The target is a sensor histidine kinase from Streptococcus.

Target sequence: MQLAQKDANMRALQAQINPHFLYNTLEFFRMYAVSKQMDELGDMIYEFSSLLRSSVTQAKMTTVAEELSFCEKHSYICQIRYPRSIAYAYQMDPGCERVEIPRFVIQPLVENYFVHGVDLKRKDNALSVKALKHGQDMEILIRDNGKGMNAETLEAYKHLLASRELSQENRSQSIGLRNVHERLLLYFGDRYQIELDSKEGEGVTYSILFEGVFPRGDEHDA

Starting minibinder sequence: MSDLDDSKNISLMAVDEDGKPSKYSGRVNLNTKFGKLLAAYLRSKDTISQEELAELYKEAEKD

Here is the predicted structure of the unmutated complex.
Amino acid sequence: MQLAQKDANMRALQAQINPHFLYNTLEFFRMYAVSKQMDELGDMIYEFSSLLRSSVTQAKMTTVAEELSFCEKHSYICQIRYPRSIAYAYQMDPGCERVEIPRFVIQPLVENYFVHGVDLKRKDNALSVKALKHGQDMEILIRDNGKGMNAETLEAYKHLLASRELSQENRSQSIGLRNVHERLLLYFGDRYQIELDSKEGEGVTYSILFEGVFPRGDEHDA
Amino acid sequence: MSDLDDSKNISLMAVDEDGKPSKYSGRVNLNTKFGKLLAAYLRSKDTISQEELAELYKEAEKD
Repeated sequence: MQLAQKDANMRALQAQINPHFLYNTLEFFRMYAVSKQMDELGDMIYEFSSLLRSSVTQAKMTTVAEELSFCEKHSYICQIRYPRSIAYAYQMDPGCERVEIPRFVIQPLVENYFVHGVDLKRKDNALSVKALKHGQDMEILIRDNGKGMNAETLEAYKHLLASRELSQENRSQSIGLRNVHERLLLYFGDRYQIELDSKEGEGVTYSILFEGVFPRGDEHDA
Repeated sequence: MSDLDDSKNISLMAVDEDGKPSKYSGRVNLNTKFGKLLAAYLRSKDTISQEELAELYKEAEKD
């Protein structure tokens, strides 16, 4: 019942956006840009359209492959808005592609890097997002070499992540991280663990462990 | 099924200060020397910077 009510609310929100009109309009813009030999602008419109398609779907769950693909498209848009020397890589171990996670639990962590972590004066800016298989478990590792966090900020975020109870109060600081944490707790409970580490000037690392998402000794053919 | 596993799922983007993507950005072809060097590097390291990517790419061209 609670999940069905959440689904109905999501569909109502998405119904306020006419996806056919939106996508057709963006495709016209893309073709127009290409017709004017503005291929880079065409590519930007294409990636933005793909991002929007993923954002307006009704599904509450997604695959790791789809979430990381969404993050890739989002990263592309972010780097256009913040032009600088940067490199980023997305990587998945075989088998992780079809693991289901809630939508938009990785994207806010990646967005934080582009918005807050990238240093405009450095030429070595780097981000890595990995989905790694560890026996029956999956780890999603998100690491950057950006500005990092001072000790006070790190401790506040660690305290937030140590809470295993869902909060009703909306707090302005760490809203994105709190949302990710609470949704992962809701869907995985005790099978979800998260570690955060950081030091000023040395970037941020998130390690998210999803326990028991792969079959034990009978994961072959069946 | 092993055929699908030969193609590691690595997507790479590296841009300069003007926002211009490098020639090695995109889906990484693991059958190239560069692709193999990158996969090995990322197995042992958490991130790779544009400068490190340029060094790997230069190393791959030393055939």

All structures and effects on binding described here are computational predictions, not measurements.

## Round 1: D16Y and D46P

In the D16Y/D46P variant, the predicted interaction with the target was greatly weakened. The binder's loop residue Asp16 had only grazed the target, but Asp46 had made a backbone hydrogen bond to the target's Ser128 and a salt bridge with its Arg143. The variant could not be placed reliably. Proline lacks both the charge and a backbone NH, making D46P a plausible cause, though it was not tested alone.

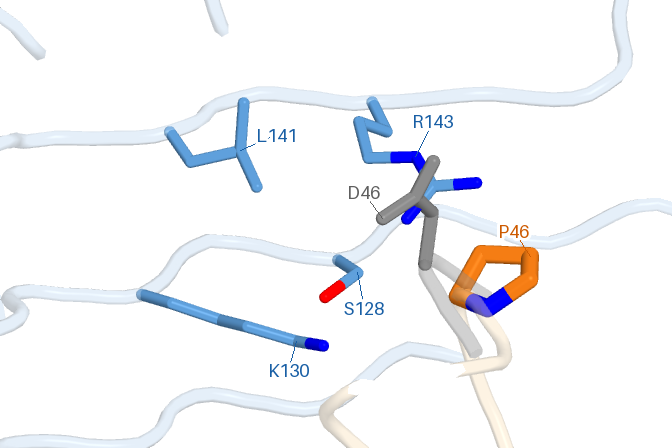
D46P near the target's Ser128, Lys130 and Arg143, with the old side chain gray, the new one orange and target residues blue. Here and below, any dashes link polar atoms that lie close in one sampled model; some don't hold up in repeat predictions, and the text doesn't count them.

## Round 2: T47I

Given T47I, the model expected sharply diminished binding. The binder's Thr47, in a loop, had rested against the target's Ala126, Leu127, Arg143 and Asp144, and no dependable pose emerged with isoleucine. Both side chains are beta-branched, but isoleucine is larger and has no hydroxyl, which may suit this partly charged surface poorly.

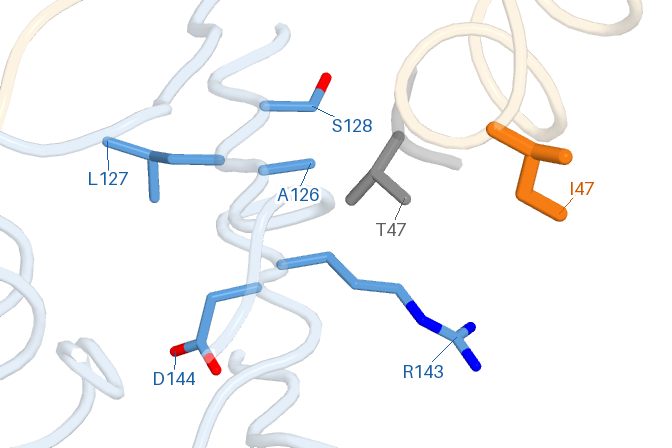
T47I, overlaid on the earlier pose, near the target's Ala126, Arg143 and Asp144.

## Round 3: N9Q and A14K

The N9Q/A14K variant was predicted to be a weaker binder than the baseline, the best design so far. Asn9, in the binder's first strand, had paired its backbone with the target's Met92, while the loop residue Ala14 lay against the target's Ala87. The variant's placement was uncertain. Either longer side chain might have disturbed these close contacts.

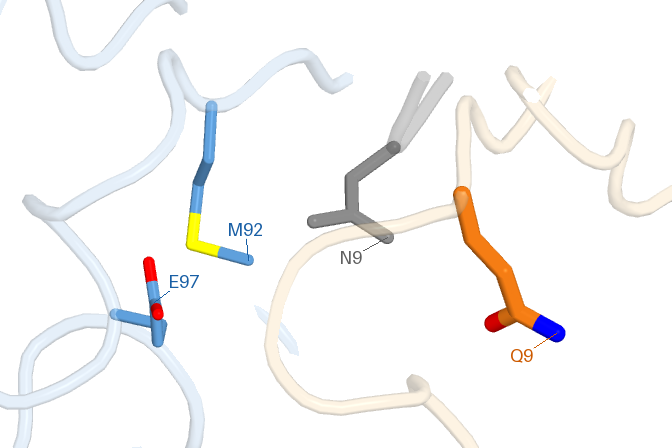
N9Q beside the target's Met92 and Glu97.

## Round 4: K45M

With K45M, the modelled interaction was much weaker. Lys45, in the binder's first helix, had hydrogen-bonded to the target's Lys130 through its backbone, and the variant found no convincing pose. Methionine keeps the same backbone, so that contact does not explain the loss.

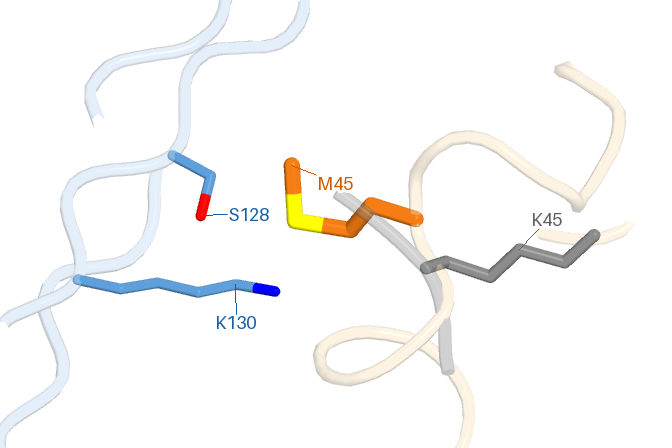
K45M, overlaid on the earlier pose, near the target's Ser128 and Lys130.

## Round 5: L12V

Given L12V, the model expected greatly improved binding. In the binder's first strand, Leu12 had only brushed the target's Tyr88 and Ala89, whereas Val12 packed against Ala89. Valine is compact and favors strand geometry, so it may have helped the two strands sit together. The gain came even though the binder's Ala14 and Val15 lost contact with the target's Ala87 and Ile86, respectively. This variant became the baseline.

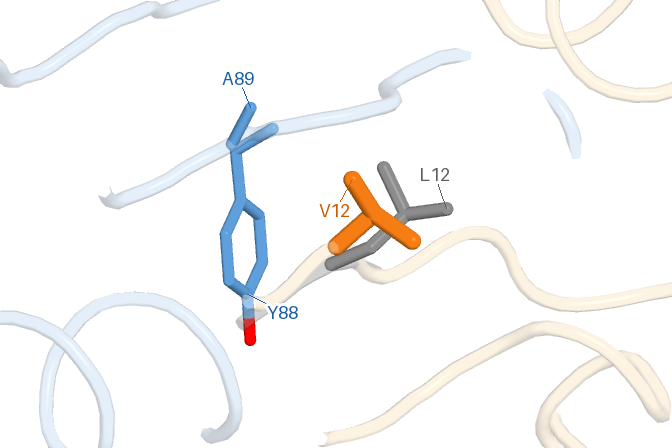
L12V beside the target's Tyr88 and Ala89.

## Round 6: T47I

On the new background, the T47I variant was predicted to bind far more weakly than the baseline. The binder's Thr47 now packed steadily only on the target's Ala126, yet isoleucine again left the pose unresolved. The repeat suggested that threonine's size or polarity mattered more than its packing alone implied.

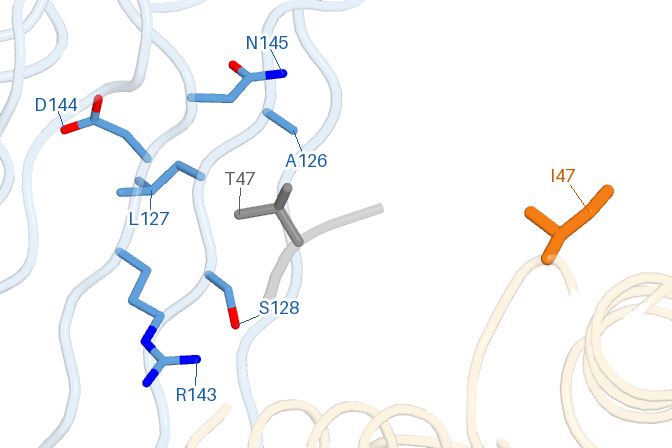
T47I, overlaid on the earlier pose, near the target's Ala126, Ser128 and Arg143.

## Round 7: L30K and Q50H

In the L30K/Q50H variant, the predicted interaction was strengthened. Neither the binder's Leu30, in a loop, nor its Gln50, in the second helix, had touched the target consistently. Lys30 donated a hydrogen bond to the backbone of the target's Met92, something a leucine side chain cannot do, and His50 laid its ring against the target's Arg84.

Elsewhere, the binder's Ser7 gained contacts with the target's Pro94 and Glu97, and its Val15 with the target's Pro83. Both substitutions were carried forward, their separate contributions unknown.

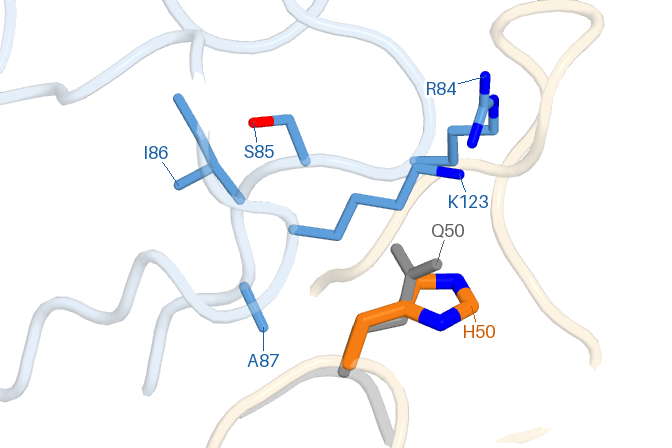
Q50H near the target's Arg84, Ser85 and Ile86.

## Round 8: S11T and A14L

Given S11T and A14L, the model expected severely diminished binding. The binder's strand residue Ser11 had paired its backbone with the target's Tyr90 and hydrogen-bonded to its Glu72, while the binder's Ala14 again lay on the target's Ala87. No reliable pose remained. Threonine retains a hydroxyl, so crowding from its extra methyl, or from the leucine, was one possible explanation.

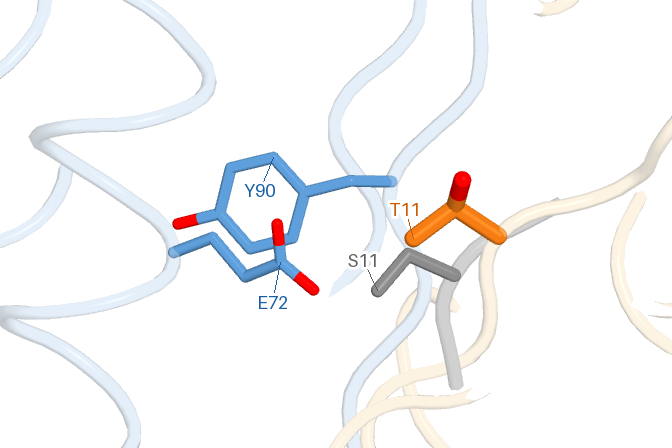
S11T, overlaid on the earlier pose, beside the target's Glu72 and Tyr90.

## Round 9: L4F

The L4F variant was predicted to be a stronger binder than the baseline. Leu4, in the binder's N-terminal loop, had merely skimmed the target's Glu97 and Arg98. Phe4 instead settled against the target's Leu68, Tyr90, Gln91 and Met92, where a helix meets a strand. Its broad aromatic ring probably covered this largely hydrophobic patch better. The binder's Ser7 also gained a backbone hydrogen bond to the target's Glu97, and L4F joined the baseline.

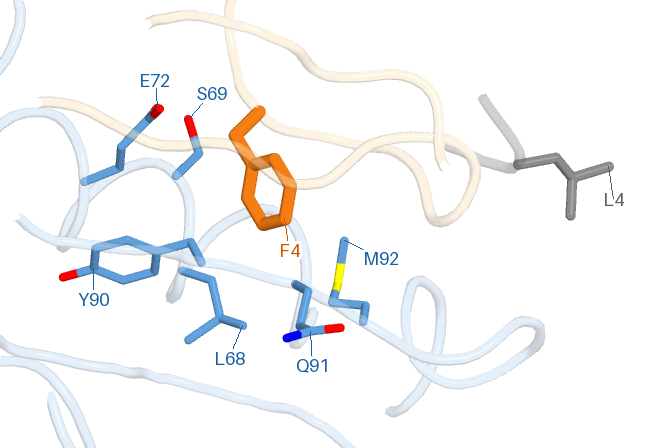
L4F, with the old binder overlaid on the new pose, near the target's Leu68, Tyr90, Gln91 and Met92.

## Round 10: D16V and I48W

In the D16V/I48W variant, the computed interaction was greatly weakened. Binder position 16 stayed peripheral, while Trp48, replacing a loop isoleucine with little contact, packed on the target's Ala87, Ala126, Leu127 and Ser128. New contacts formed elsewhere too, but the binder's Val15 lost its hold on the target's Gln79 and Arg84, and its Glu17 lost a salt bridge with Arg84. The added packing apparently did not compensate, and either substitution could have been responsible.

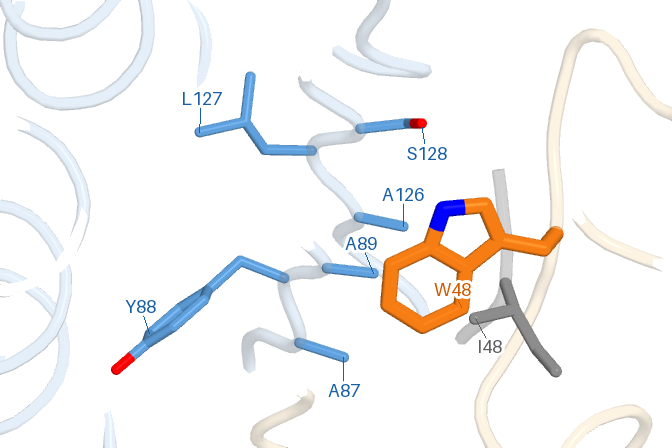
I48W beside the target's Ala87, Ala126, Leu127 and Ser128.

## Round 11: P21Y

Given P21Y, the model expected much poorer binding. The binder's loop residue Pro21 had scarcely reached the target's Tyr76, and Tyr21 did pack against it. However, the pose shifted, and despite new contacts elsewhere, the binder's Phe4 left the target's Leu68, Tyr90 and Gln91. A local aromatic contact seemed to come at the expense of a more valuable one.

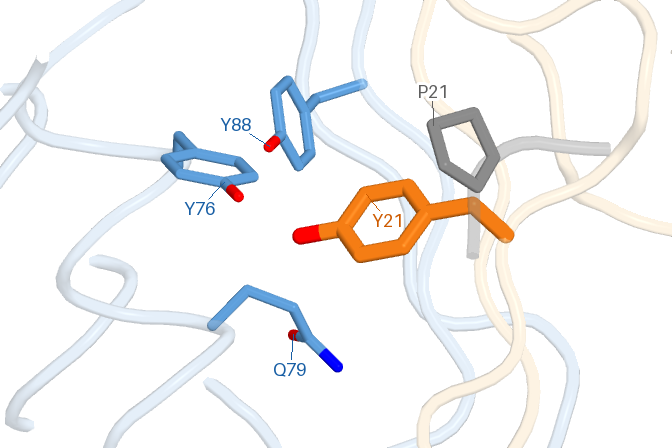
P21Y near the target's Tyr76, Gln79 and Tyr88.

## Round 12: D5E and E17Y

The D5E/E17Y variant was predicted to be a far weaker binder than the baseline. Of these binder loop residues, Asp5 had been marginal to the interface, whereas Glu17 had packed on the target's Arg84 and formed a salt bridge with it. The variant had no trustworthy pose. Losing that charge pair was the likelier cause, although the conservative D5E could not be excluded.

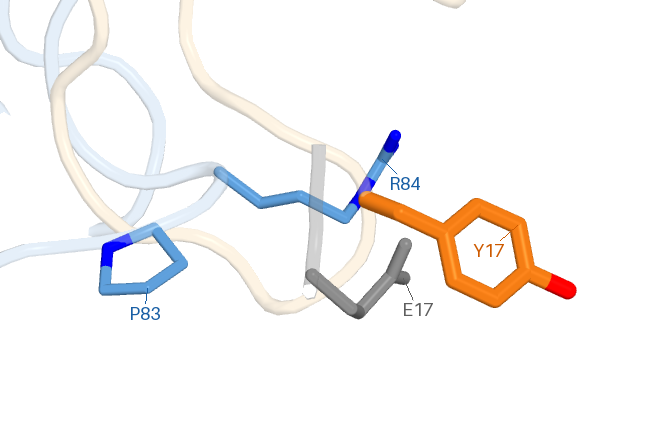
E17Y, overlaid on the earlier pose, near the target's Pro83 and Arg84.

## Round 13: V15D

With V15D, the predicted interaction was weakened. The binder's loop residue Val15 had packed on the target's Gln79 and Pro83 and paired its backbone with Arg84. Asp15 hydrogen-bonded to and packed on Arg84 but gave up the other packing, and the binder's Phe4 lost most of its patch. Even beside an arginine, this position appeared to prefer a nonpolar side chain.

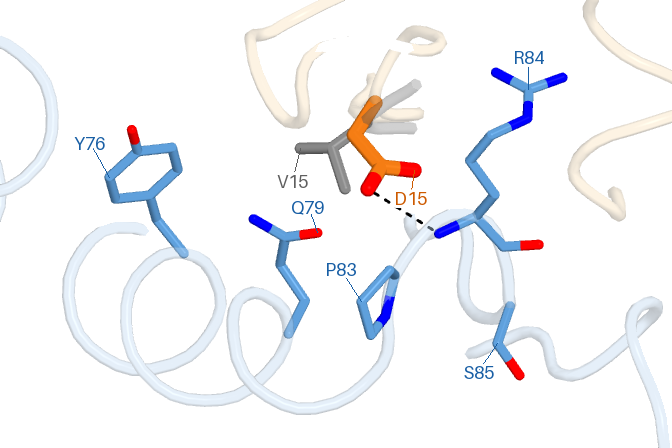
V15D near the target's Gln79, Pro83 and Arg84.

## Round 14: P21N

Given P21N, the model expected diminished binding. Like proline, the binder's Asn21 hardly touched the target's Tyr76, but the binder's Val15 lost its backbone bond to the target's Arg84, and Glu17 its packing and salt bridge there. Since tyrosine and asparagine both disturbed contacts elsewhere, proline's rigid ring may have served to hold the loop in shape.

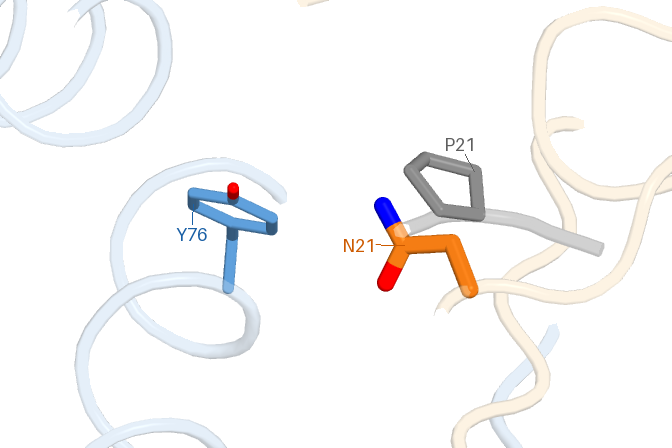
P21N near the target's Tyr76.

## Round 15: L42S

The L42S variant was predicted to bind much more weakly than the baseline. Leu42, in the binder's first helix, had packed on the target's Ala89 and made a backbone hydrogen bond to its Lys130. With serine, the binder could not be positioned confidently. A small polar side chain probably left that hydrophobic contact unfilled and may also have destabilized the helix.

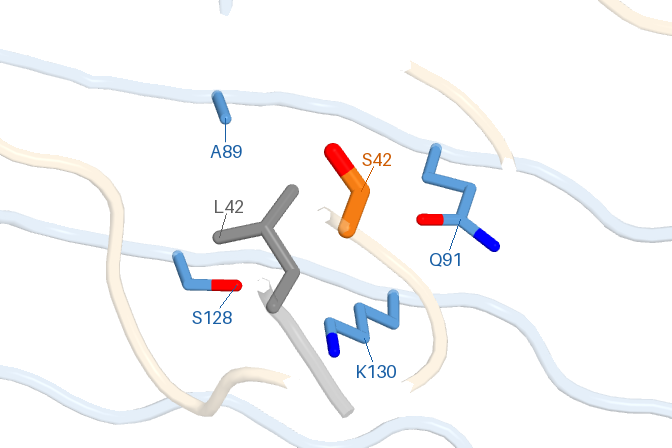
L42S near the target's Ala89, Gln91 and Lys130.

## Round 16: D16F

In the D16F variant, the modelled interaction was weakened. The binder's Phe16, like Asp16, only grazed the target's Arg84, and the neighboring Glu17 lost its salt bridge to that arginine. Aspartate may have supported the loop's shape or its attraction to the positive charge. That would fit the tyrosine and valine variants too, although those carried additional substitutions.

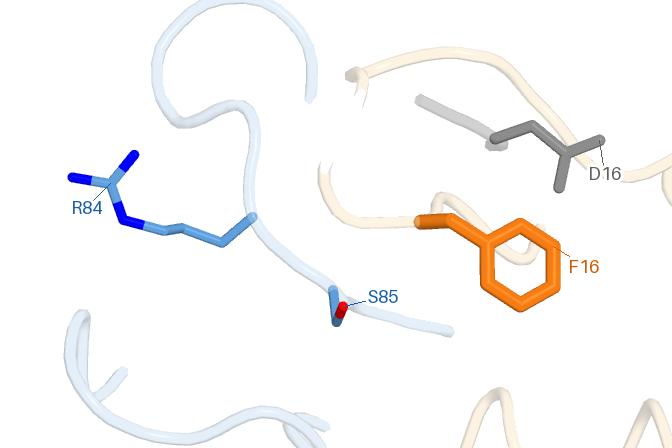
D16F near the target's Arg84 and Ser85.

## Round 17: D3N and V12L

Given D3N and V12L, the model expected reduced binding. At the binder's loop position 3, neutral asparagine turned a salt bridge with the target's Lys73 into a hydrogen bond. Leu12 skimmed the target's Tyr88 and Ala89, as Val12 had in this baseline.

The binder's Val15 switched its backbone pairing from the target's Arg84 to Ile86, its starting partner. The binder's Glu17 lost its salt bridge with Arg84, and its Leu42 lost the target's Ala89. The result agreed with round 5, but the lost charge could also have contributed.

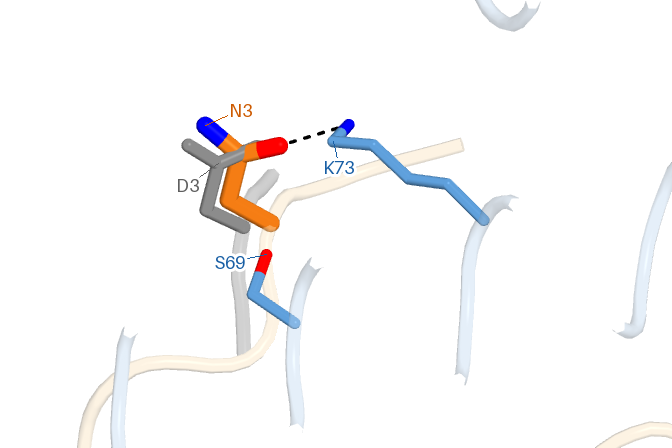
D3N near the target's Ser69 and Lys73.

## What the target wants

The best design was the one from round 9, combining L4F, L12V, L30K and Q50H. It had a confidently modelled interface and was predicted to bind far better than the start.

Final sequence: MSDFDDSKNISVMAVDEDGKPSKYSGRVNKNTKFGKLLAAYLRSKDTISHEELAELYKEAEKD

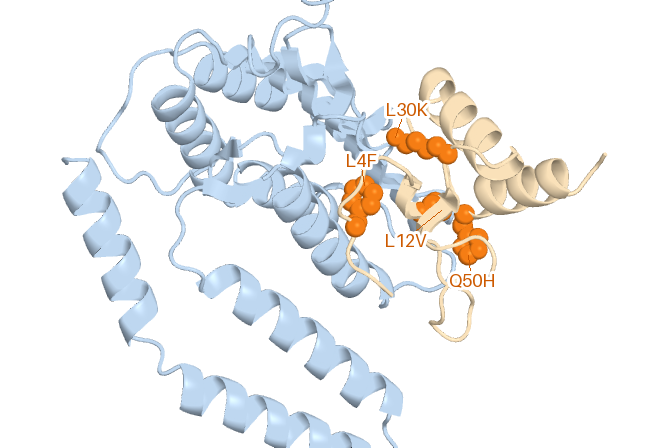
The final complex, with the target pale blue, the binder pale orange and side chains that differ from the start as orange spheres.

The predictions favored a binder strand running along the target's Tyr88 to Met92, with Ser11 and Met13 pairing backbones with it and a compact valine at binder position 12. Hydrophobic support came from the binder's aromatic Phe4 on the patch around the target's Leu68 and Tyr90, its Val15 on the target's Gln79 and Pro83, and its Leu42 on the target's Ala89.

Around these, the favored design matched charges: the binder's Asp3, Glu17, Arg27 and Asp46 met the target's Lys73, Arg84, Glu72 and Arg143, respectively. The binder's Lys30 and His50 helped as a pair, and the predictions favored keeping its small, polar Thr47, along with Asp16, Pro21 and Lys45 despite their limited side-chain contact.

The predictions argued against removing the acidic partners, making binder positions 15 or 42 polar and, more tentatively, enlarging position 14. They also disfavored bulky additions that gained local packing while loosening the hold on the target's Arg84 or the patch beneath the binder's Phe4.